Scientist: The target is a transcriptional repressor, possibly just one domain of it.

Target sequence: MSSEDIKNKLTERGLKVTPQRMAILEAIYNLKNHPTAENIIDYIKKMHPNIATGTVYKVLGALVDNRLVKKVKTENDIMRYDGVMKSHHHLYCMESDVIKDYVDEELDELLQNYFEKKNLPGFKIEDIVLQVKGTFNK

Starting minibinder: MKKELFSHGNTVYLLVHLPSEREGKKLFRRMKKVAKKYSKKYKIEMYGTPLKNGKWVVVVEVRSKDPEEGKRVAERILEEA

Structure prediction before any mutation:
């Protein structure tokens, strides 16, 4: 993700572009695997060696509150962060009417790439949600 | 141990630094038990974050329309643990 893409994401949500916000959002996108705050701090120390822990949490809070980042809490009660604000899809069971959330980054990327090439005139896509219908194995 | 208490928007953050994962998890469990008493009135989220040097941080987030009230709640959770 380019620096211009990061800047645009911030301004689209009405956030002032600051070096710390840029660096933290970049870290989240580049680190993959849903970084912890410590992982983010280690990543950005190259550019911000004296950053305070509290500053990182304040920026993360602002990014979460403005839907640029989401929290992902592990079963061990460790907080991680995900910069992908993706829609989730649904697996719908035809036999039971049970619906399960389905998250697939590869599928989301394929869908995004497809519609970028289609260039839907006069239409801004806000979300793409697939409902995949089938049955669960017994 | 070292603590940091600050607010941003409607969220108060309390960070408590412990010298080890063991001490961090021990305090986390005690504070989580206390936080239940306040969860009926306040939206409270607790989690940990490991540090490279083997230290561990307990994080408490208290959401409140009044940040000063949120700070008092966060401090009470630590004091009562």
């Amino acid at each position: 993700m380019s620096s211009e893409d990061i800047k645009n994401k911030l301004t689209e949500r009405g956030l002032k572009v600051t070096p710390q916000r840029m660096a933290i959002l970049e870290a989240i996108y580049n680190l993959k695997n849903h970084p912890t705050a410590e992982n983010i701090i280690d990543y950005i120390k190259k550019m911000h060696p004296n950053i305070a822990t509290g500053t990182v949490y304040k920026v993360l809070g602002a990014l979460v509150d403005n839907r640029l980042v989401k929290k992902v809490k592990t079963e061990n009660d460790i907080m991680r962060y995900d910069g992908v604000m993706k829609s989730h899809h649904h697996l719908y069971c035809m036999e039971s009417d049970v619906i399960k959330d389905y998250v697939d980054e590869e599928l989301d990327e394929l869908l995004q790439n497809y519609f970028e090439k289609k260039n839907l005139p006069g239409f801004k896509i806000e979300d793409i949600v697939l409902q995949v219908k089938g049955t669960f194995n017994k | 141990m070292k603590k940091e208490l600050f607010s941003h928007g409607n969220t108060v953050y309390l960070l408590v630094h412990l010298p080890s994962e063991r001490e961090g998890k021990k305090l986390f469990r005690r504070m989580k038990k206390v936080a239940k008493k306040y969860s009926k009135k306040y939206k409270i989220e607790m989690y940990g974050t490991p540090l490279k040097n083997g230290k561990w941080v307990v994080v408490v987030e208290v959401r409140s329309k009044d940040p000063e009230e949120g700070k008092r709640v966060a401090e009470r959770i630590l004091e009562e643990a």

Colleague: All the structures and effects we discuss are computed, not measured.

Scientist: Is the binder's Thr49Met variant predicted to be a stronger binder?

Colleague: No, it's predicted to be far weaker. Thr49, on the binder's third strand, only grazes the target's Thr36, Ala37, Glu38 and Tyr57. Methionine presses against the last three. More contact isn't necessarily a better fit, and the longer side chain may crowd this spot.

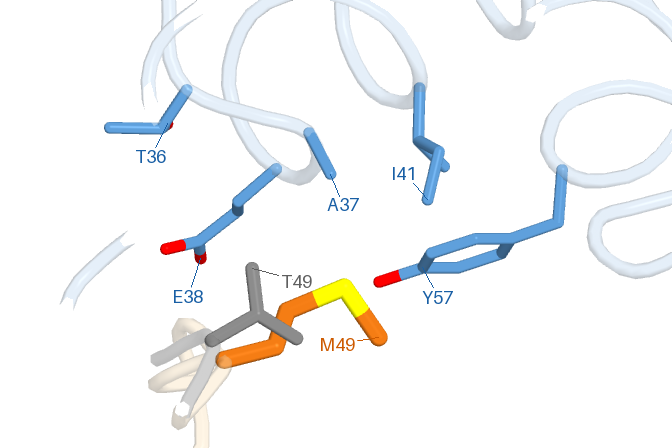
Thr49Met near the target's Thr36, Ala37, Glu38 and Tyr57, with the old side chain gray, the new one orange and target residues blue. In every panel, a dashed line is a polar contact in that particular model; the text counts only contacts that most of the models share.

Scientist: Does Glu61Asp improve predicted binding, or is it a liability?

Colleague: Neither; it's predicted to be neutral, so we keep the starting sequence as the parent. Glu61, on the fourth strand, forms a salt bridge with the target's Lys71, and the shorter aspartate still reaches it. Elsewhere, some contacts shift with little net effect: the binder's Thr49 settles against the target's Tyr57, for example, while Tyr47 leaves it.

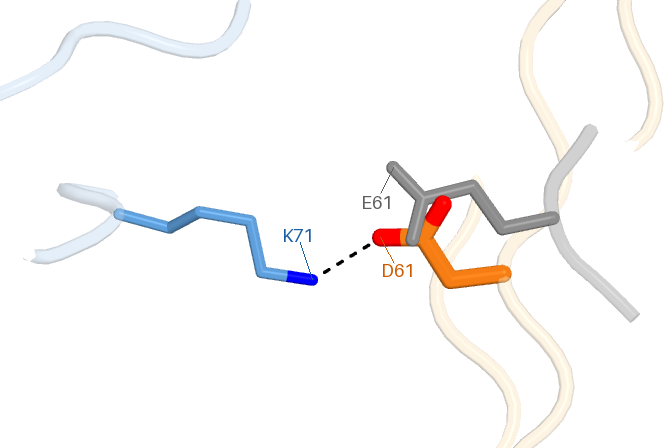
Glu61Asp beside the target's Lys71.

Scientist: Is it true that Glu45Arg would leave predicted binding unaffected?

Colleague: No, binding is expected to drop sharply. Glu45, on the third strand, also pairs with the target's Lys71 and rests against its Met79. With arginine, the binder can't be placed reliably on the target. A plausible cause is that the replacement turns attraction to the lysine into repulsion.

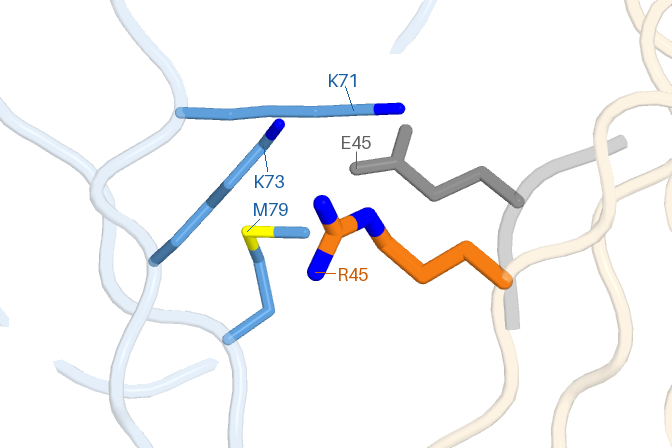
Glu45Arg with the target's Lys71, Lys73 and Met79.

Scientist: Does the design with Ser7Ala, Lys25Arg and Phe28Tyr show enhanced predicted affinity over the parent sequence?

Colleague: Yes, predicted affinity is enhanced, and this becomes the parent sequence. On the binder's first helix, Lys25 has no lasting contact, whereas arginine hydrogen-bonds to the backbone of the target's Asn76. On the same helix, tyrosine keeps Phe28's contact with the target's Asp77, and its hydroxyl allows a hydrogen bond as well. On the first strand, Ala7 just brushes the target's Lys58, where serine had no consistent partner. The new hydrogen bonds may explain the gain, but no single replacement can take the credit.

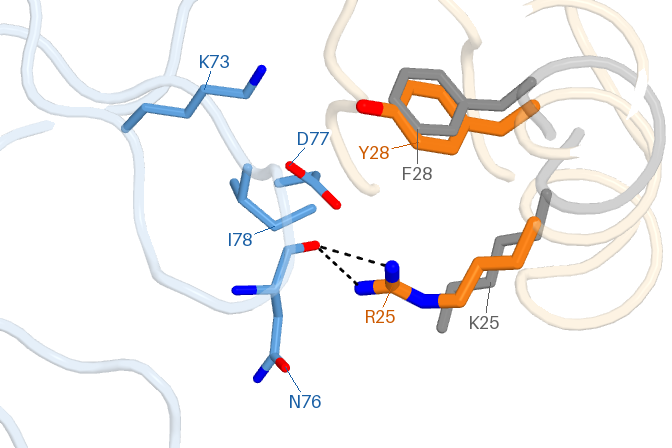
Phe28Tyr and Lys25Arg near the target's Asn76, Asp77 and Ile78.

Scientist: Would Phe6Gly, Pro50Tyr and Trp56Val together hurt how this binder is predicted to stick?

Colleague: Yes, they're predicted to hurt badly, and no dependable arrangement of the complex emerges. In the parent sequence, Phe6 on the first strand covers the target's Gly54 and Tyr57, while Pro50 and Trp56, on the third and fourth strands, lie against its Ile78. The design removes two large aromatic side chains and puts a bulky one in place of proline. Any of these could spoil the hydrophobic fit.

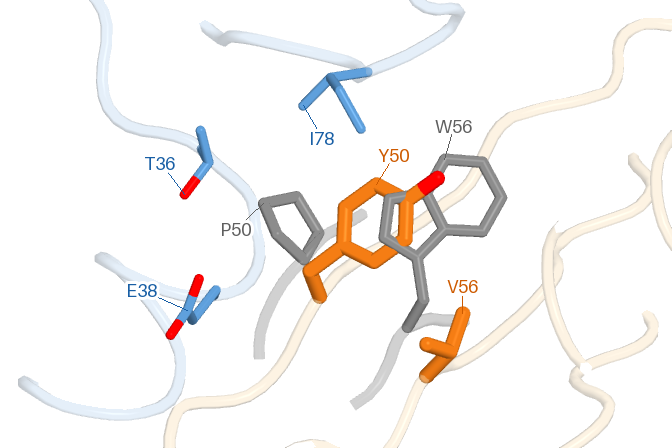
Pro50Tyr and Trp56Val around the target's Thr36, Glu38 and Ile78.

Scientist: Is the Arg63Asn variant expected to be a stronger binder?

Colleague: No, it's expected to bind about as well, and the parent sequence stays. Arg63, on the fourth strand, makes a salt bridge with the target's Asp65, while asparagine finds no regular partner. That bridge seems dispensable, perhaps because water competes well for both charges.

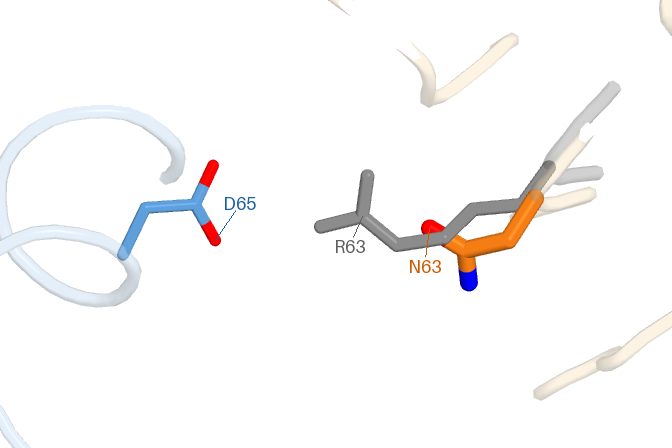
Arg63Asn beside the target's Asp65.

Scientist: Does Glu45Asp improve modelled binding, or is it a liability?

Colleague: Neither; it's neutral in the predictions and isn't carried forward. Aspartate keeps the salt bridge with the target's Lys71 and adds one with Lys73, to no clear benefit. Set beside the arginine result, this suggests that negative charge matters more here than exact length.

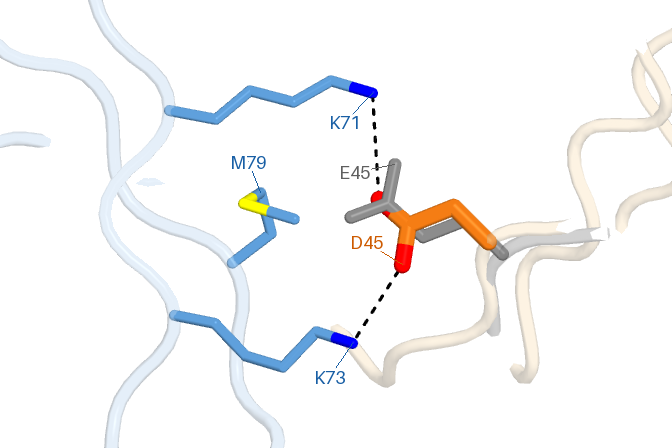
Glu45Asp with the target's Lys71, Lys73 and Met79.

Scientist: Is it true that Leu15Tyr would leave computed binding unaffected?

Colleague: No, computed binding falls steeply. Leu15, on the second strand, sits against the ring of the target's Tyr57. With tyrosine in its place, the binder's position on the target becomes uncertain. The larger, more rigid side chain may not fit the space that leucine fills.

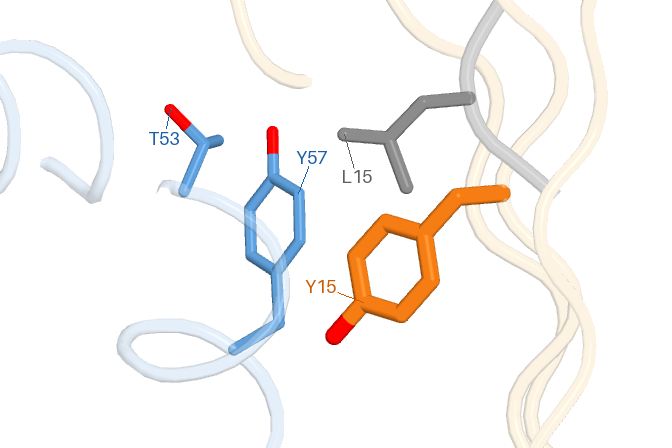
Leu15Tyr near the target's Thr53 and Tyr57.

Scientist: Does the Tyr13Arg variant show enhanced predicted affinity over the parent sequence?

Colleague: No, predicted affinity is greatly diminished. The binder's Tyr13, also on the second strand, leans on the target's Tyr57, and the arginine variant yields no trustworthy complex. Losing the aromatic surface probably costs something, and a positive charge may be unwelcome near the target's Lys58.

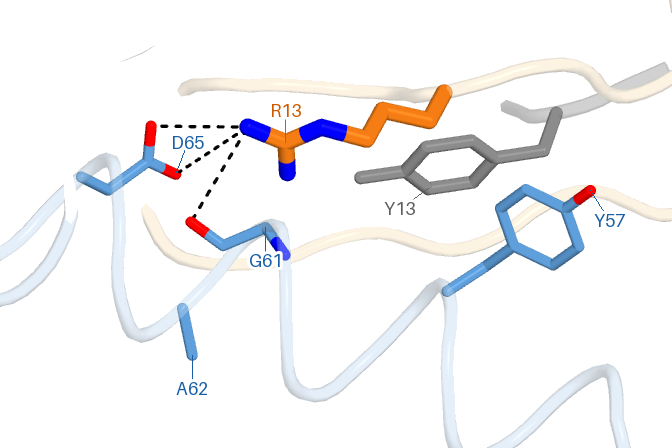
Tyr13Arg with the target's Tyr57, Gly61, Ala62 and Asp65.

Scientist: Would Leu15Asn, Thr49Leu and Arg63Lys hurt predicted binding?

Colleague: Yes, they're predicted to hurt severely, leaving the binding arrangement unresolved. Asparagine puts a polar group where Leu15 meets the target's Tyr57. Leucine adds bulk where Thr49 lightly touches the target around Ala37 and Ile78. Lysine keeps the charge that Arg63 offers the target's Asp65. I'd suspect the first two, since position 63 tolerates even asparagine, but this design doesn't separate them.

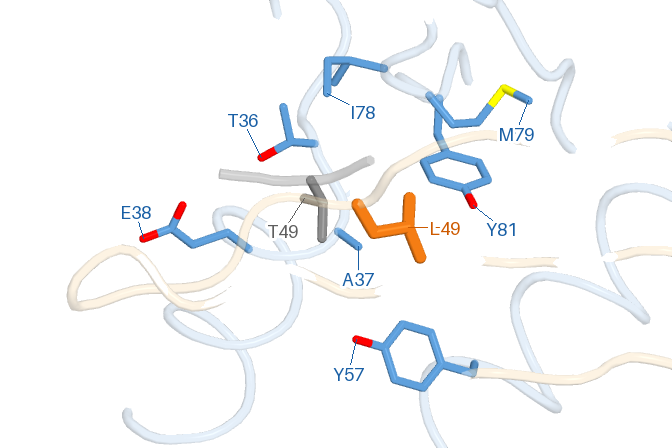
Thr49Leu among the target's Thr36, Ala37, Glu38, Tyr57 and Ile78.

Scientist: Is the His8Asp variant predicted to be a stronger binder?

Colleague: Yes, it's predicted to be stronger, and it becomes the parent sequence. Histidine and aspartate at this first-strand position both rest against the target's Lys58, so the contacts alone don't explain the gain. A negative charge near the lysine may help, although no salt bridge appears.

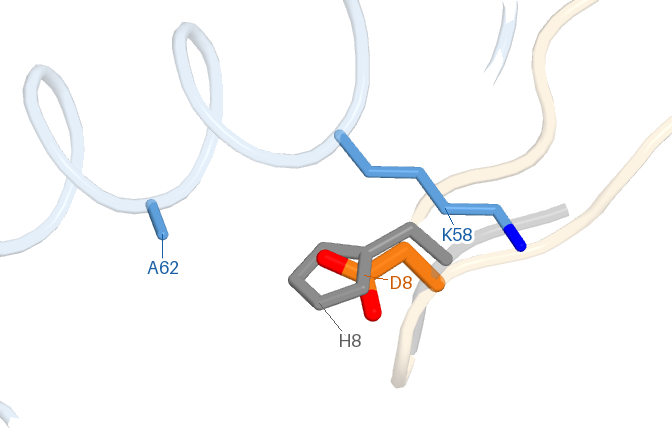
His8Asp near the target's Lys58 and Ala62.

Scientist: Does Lys52Arg improve predicted binding, or is it a liability?

Colleague: Neither; it's predicted to be neutral, so lysine stays. Lys52, in a binder loop, lies against the target's Asp42. Arginine keeps that contact and forms a salt bridge too. Both bring a positive charge to an acidic spot, which may be why they perform alike.

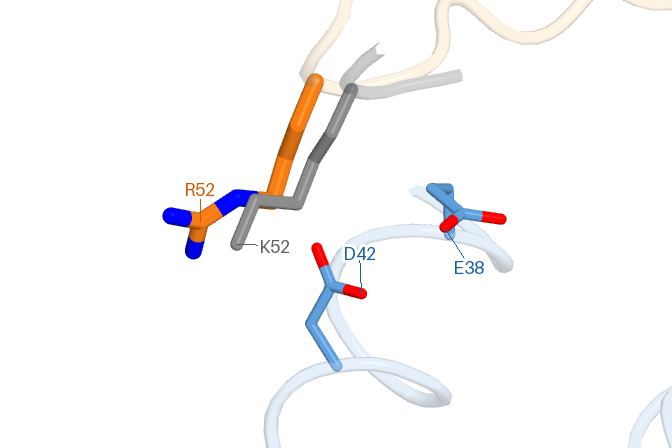
Lys52Arg with the target's Glu38 and Asp42.

Scientist: Is it true that Arg63Lys alone would leave modelled binding unaffected?

Colleague: Yes, modelled binding is essentially unaffected, and the parent sequence keeps arginine. Lysine preserves the salt bridge with the target's Asp65. That strengthens the suspicion that the earlier design containing this replacement suffered from Leu15Asn, Thr49Leu or both.

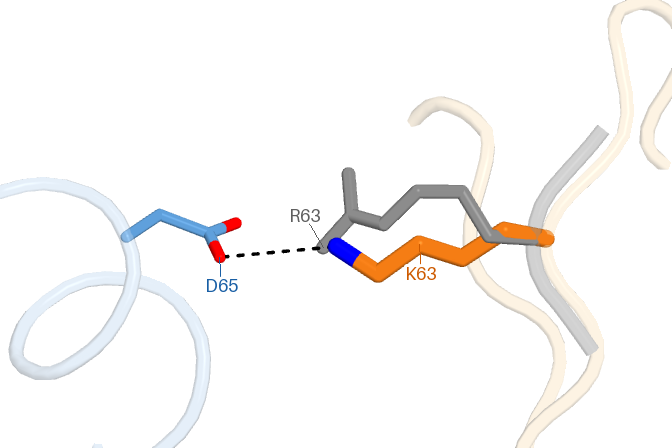
Arg63Lys beside the target's Asp65.

Scientist: Does the design with Leu15Tyr, Thr49Val and Glu61Leu show enhanced predicted affinity over the parent sequence?

Colleague: No, predicted affinity is much diminished, and the binder has no reliable placement. Leu15Tyr, next to the target's Tyr57, is already very damaging alone. Leucine at 61 can't make glutamate's salt bridge with the target's Lys71, and valine keeps Thr49's shape but lacks its hydroxyl. We can't tell what those two replacements add.

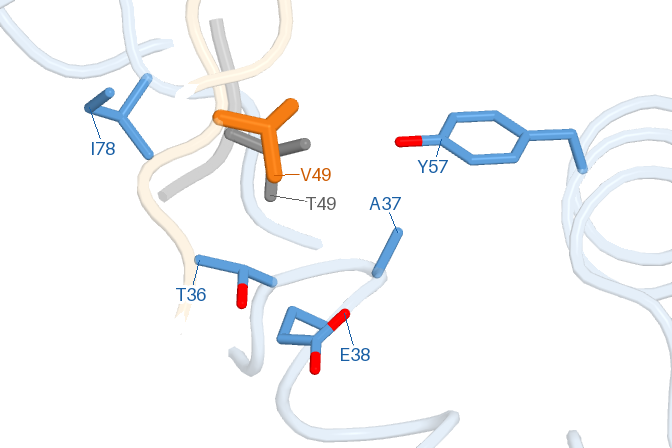
Thr49Val, with the variant laid onto the earlier design's pose, near the target's Thr36, Ala37, Glu38, Tyr57 and Ile78.

Scientist: Would Glu45Leu, Leu51Phe and Glu61Gln hurt the binder's predicted grip?

Colleague: Yes, they're predicted to hurt a great deal. Leu45 retains the contact with the target's Met79, and Phe51, on the third strand, meets the target's Glu38 as leucine does. But Gln61 has no stable partner, and both glutamate bridges to the target's Lys71 are gone. Leaving that lysine unpaired is a likely cause, though the phenylalanine could contribute.

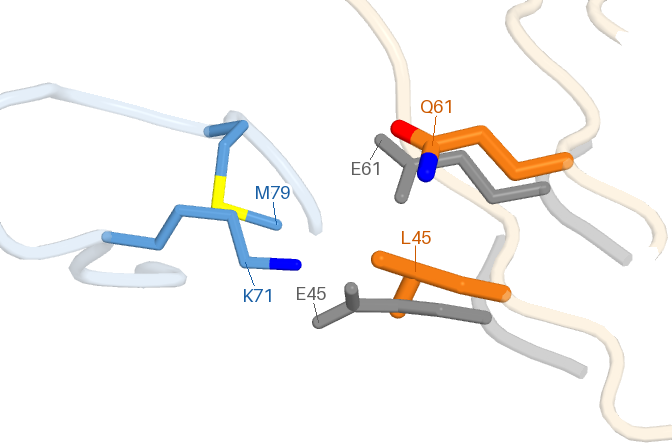
Glu45Leu and Glu61Gln with the target's Lys71 and Met79.

Scientist: Is the Tyr47Gln variant expected to be a stronger binder?

Colleague: No, it's expected to be much weaker. Tyr47, on the third strand, lies against the target's Met79. Glutamine keeps that contact and hydrogen-bonds to the target's Tyr81, while the binder's Thr49 gains a hydrogen bond to the target's Tyr57. However, the binder's Phe6 loses touch with Tyr57 and Lys58. The ring at 47 may help seat the sheet in a way that extra hydrogen bonds can't replace.

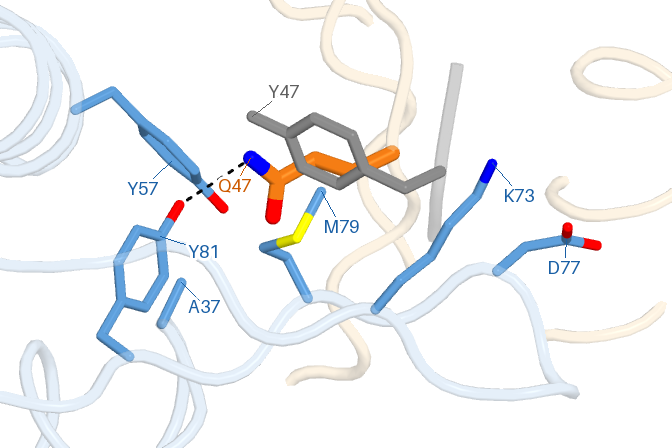
Tyr47Gln among the target's Tyr57, Met79 and Tyr81.

Scientist: Does Tyr13Trp improve predicted binding, or is it a liability?

Colleague: It improves predicted binding and joins the parent sequence. Tryptophan keeps tyrosine's contact with the target's Tyr57 and extends to Lys58. Its broader ring system probably covers more of that helix, which fits the poor result with arginine here.

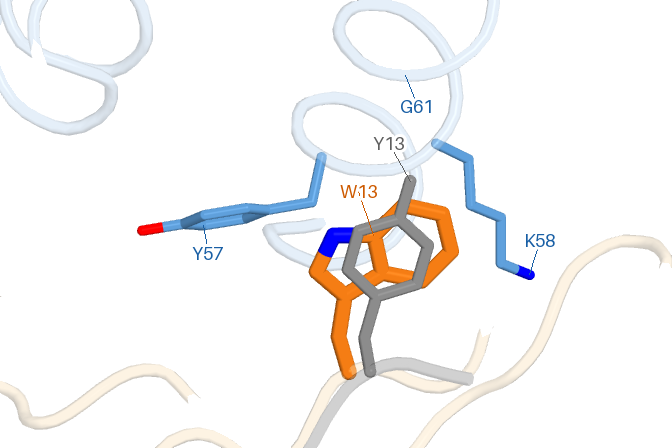
Tyr13Trp against the target's Tyr57, Lys58 and Gly61.

Scientist: Is it true that Trp13Leu, Met46Gln and Glu61Gln would leave predicted binding unaffected?

Colleague: No, binding is predicted to drop heavily. Leu13 still touches the target's Tyr57 but no longer reaches Lys58, and Gln61 only skims the target's Lys71, without a salt bridge. Gln46, on the third strand, keeps methionine's backbone hydrogen bond to the target's Lys73. The binder's Phe6 and Val59 also come away from Tyr57. The smaller side chain at 13 and the lost charge at 61 are both plausible causes, but neither is isolated.

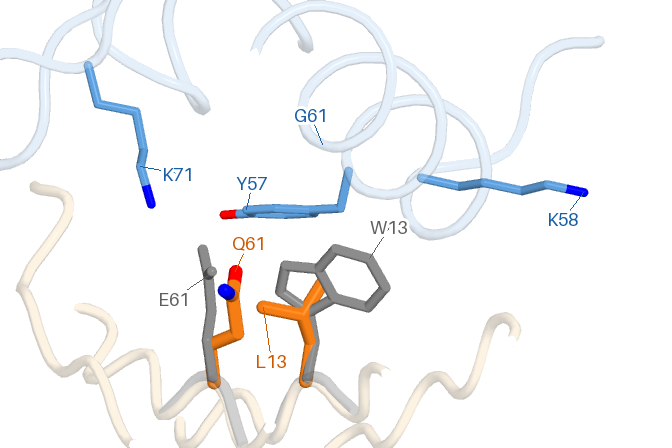
Trp13Leu and Glu61Gln with the target's Tyr57, Lys58 and Lys71.

Scientist: Which design comes out best overall?

Colleague: The one carrying Ser7Ala, His8Asp, Tyr13Trp, Lys25Arg and Phe28Tyr. It's predicted to bind far better than the starting sequence, with a confidently modelled interface.

Final sequence: MKKELFADGNTVWLLVHLPSEREGRKLYRRMKKVAKKYSKKYKIEMYGTPLKNGKWVVVVEVRSKDPEEGKRVAERILEEA

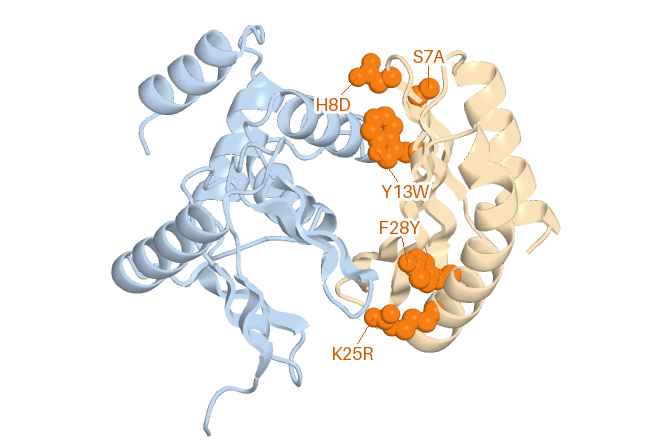
The whole final complex, with the target pale blue, the binder pale orange and the side chains that differ from the start as orange spheres.

Scientist: So what does this target want from a binder?

Colleague: The predictions favor a fitted hydrophobic surface over the target's Tyr57 and Lys58, built from the binder's Phe6, Leu15, Val59 and a large aromatic at 13, where tryptophan does best. Aspartate at 8 helps alongside. They also favor acidic residues at binder positions 45 and 61 facing the target's Lys71, with either glutamate individually replaceable by aspartate.

The binder's third strand makes backbone hydrogen bonds from Met46 and Gly48 to the target's Lys73, Asp77 and Met79. Around it, the predictions favor keeping Tyr47 against the target's Met79 and a small residue, threonine, at 49. The binder's Pro50 and Trp56 cover the target's Ile78, and its Arg25 and Tyr28 hydrogen-bond to the target's Asn76 and Asp77, though these are only changed in groups. Binder position 63 is tolerant, and 52 accepts lysine or arginine.

The predictions argue against arginine at binder positions 13 or 45, extra bulk at 15 or 49, trading the ring at 47 for glutamine, and leaving the target's Lys71 without an acidic partner.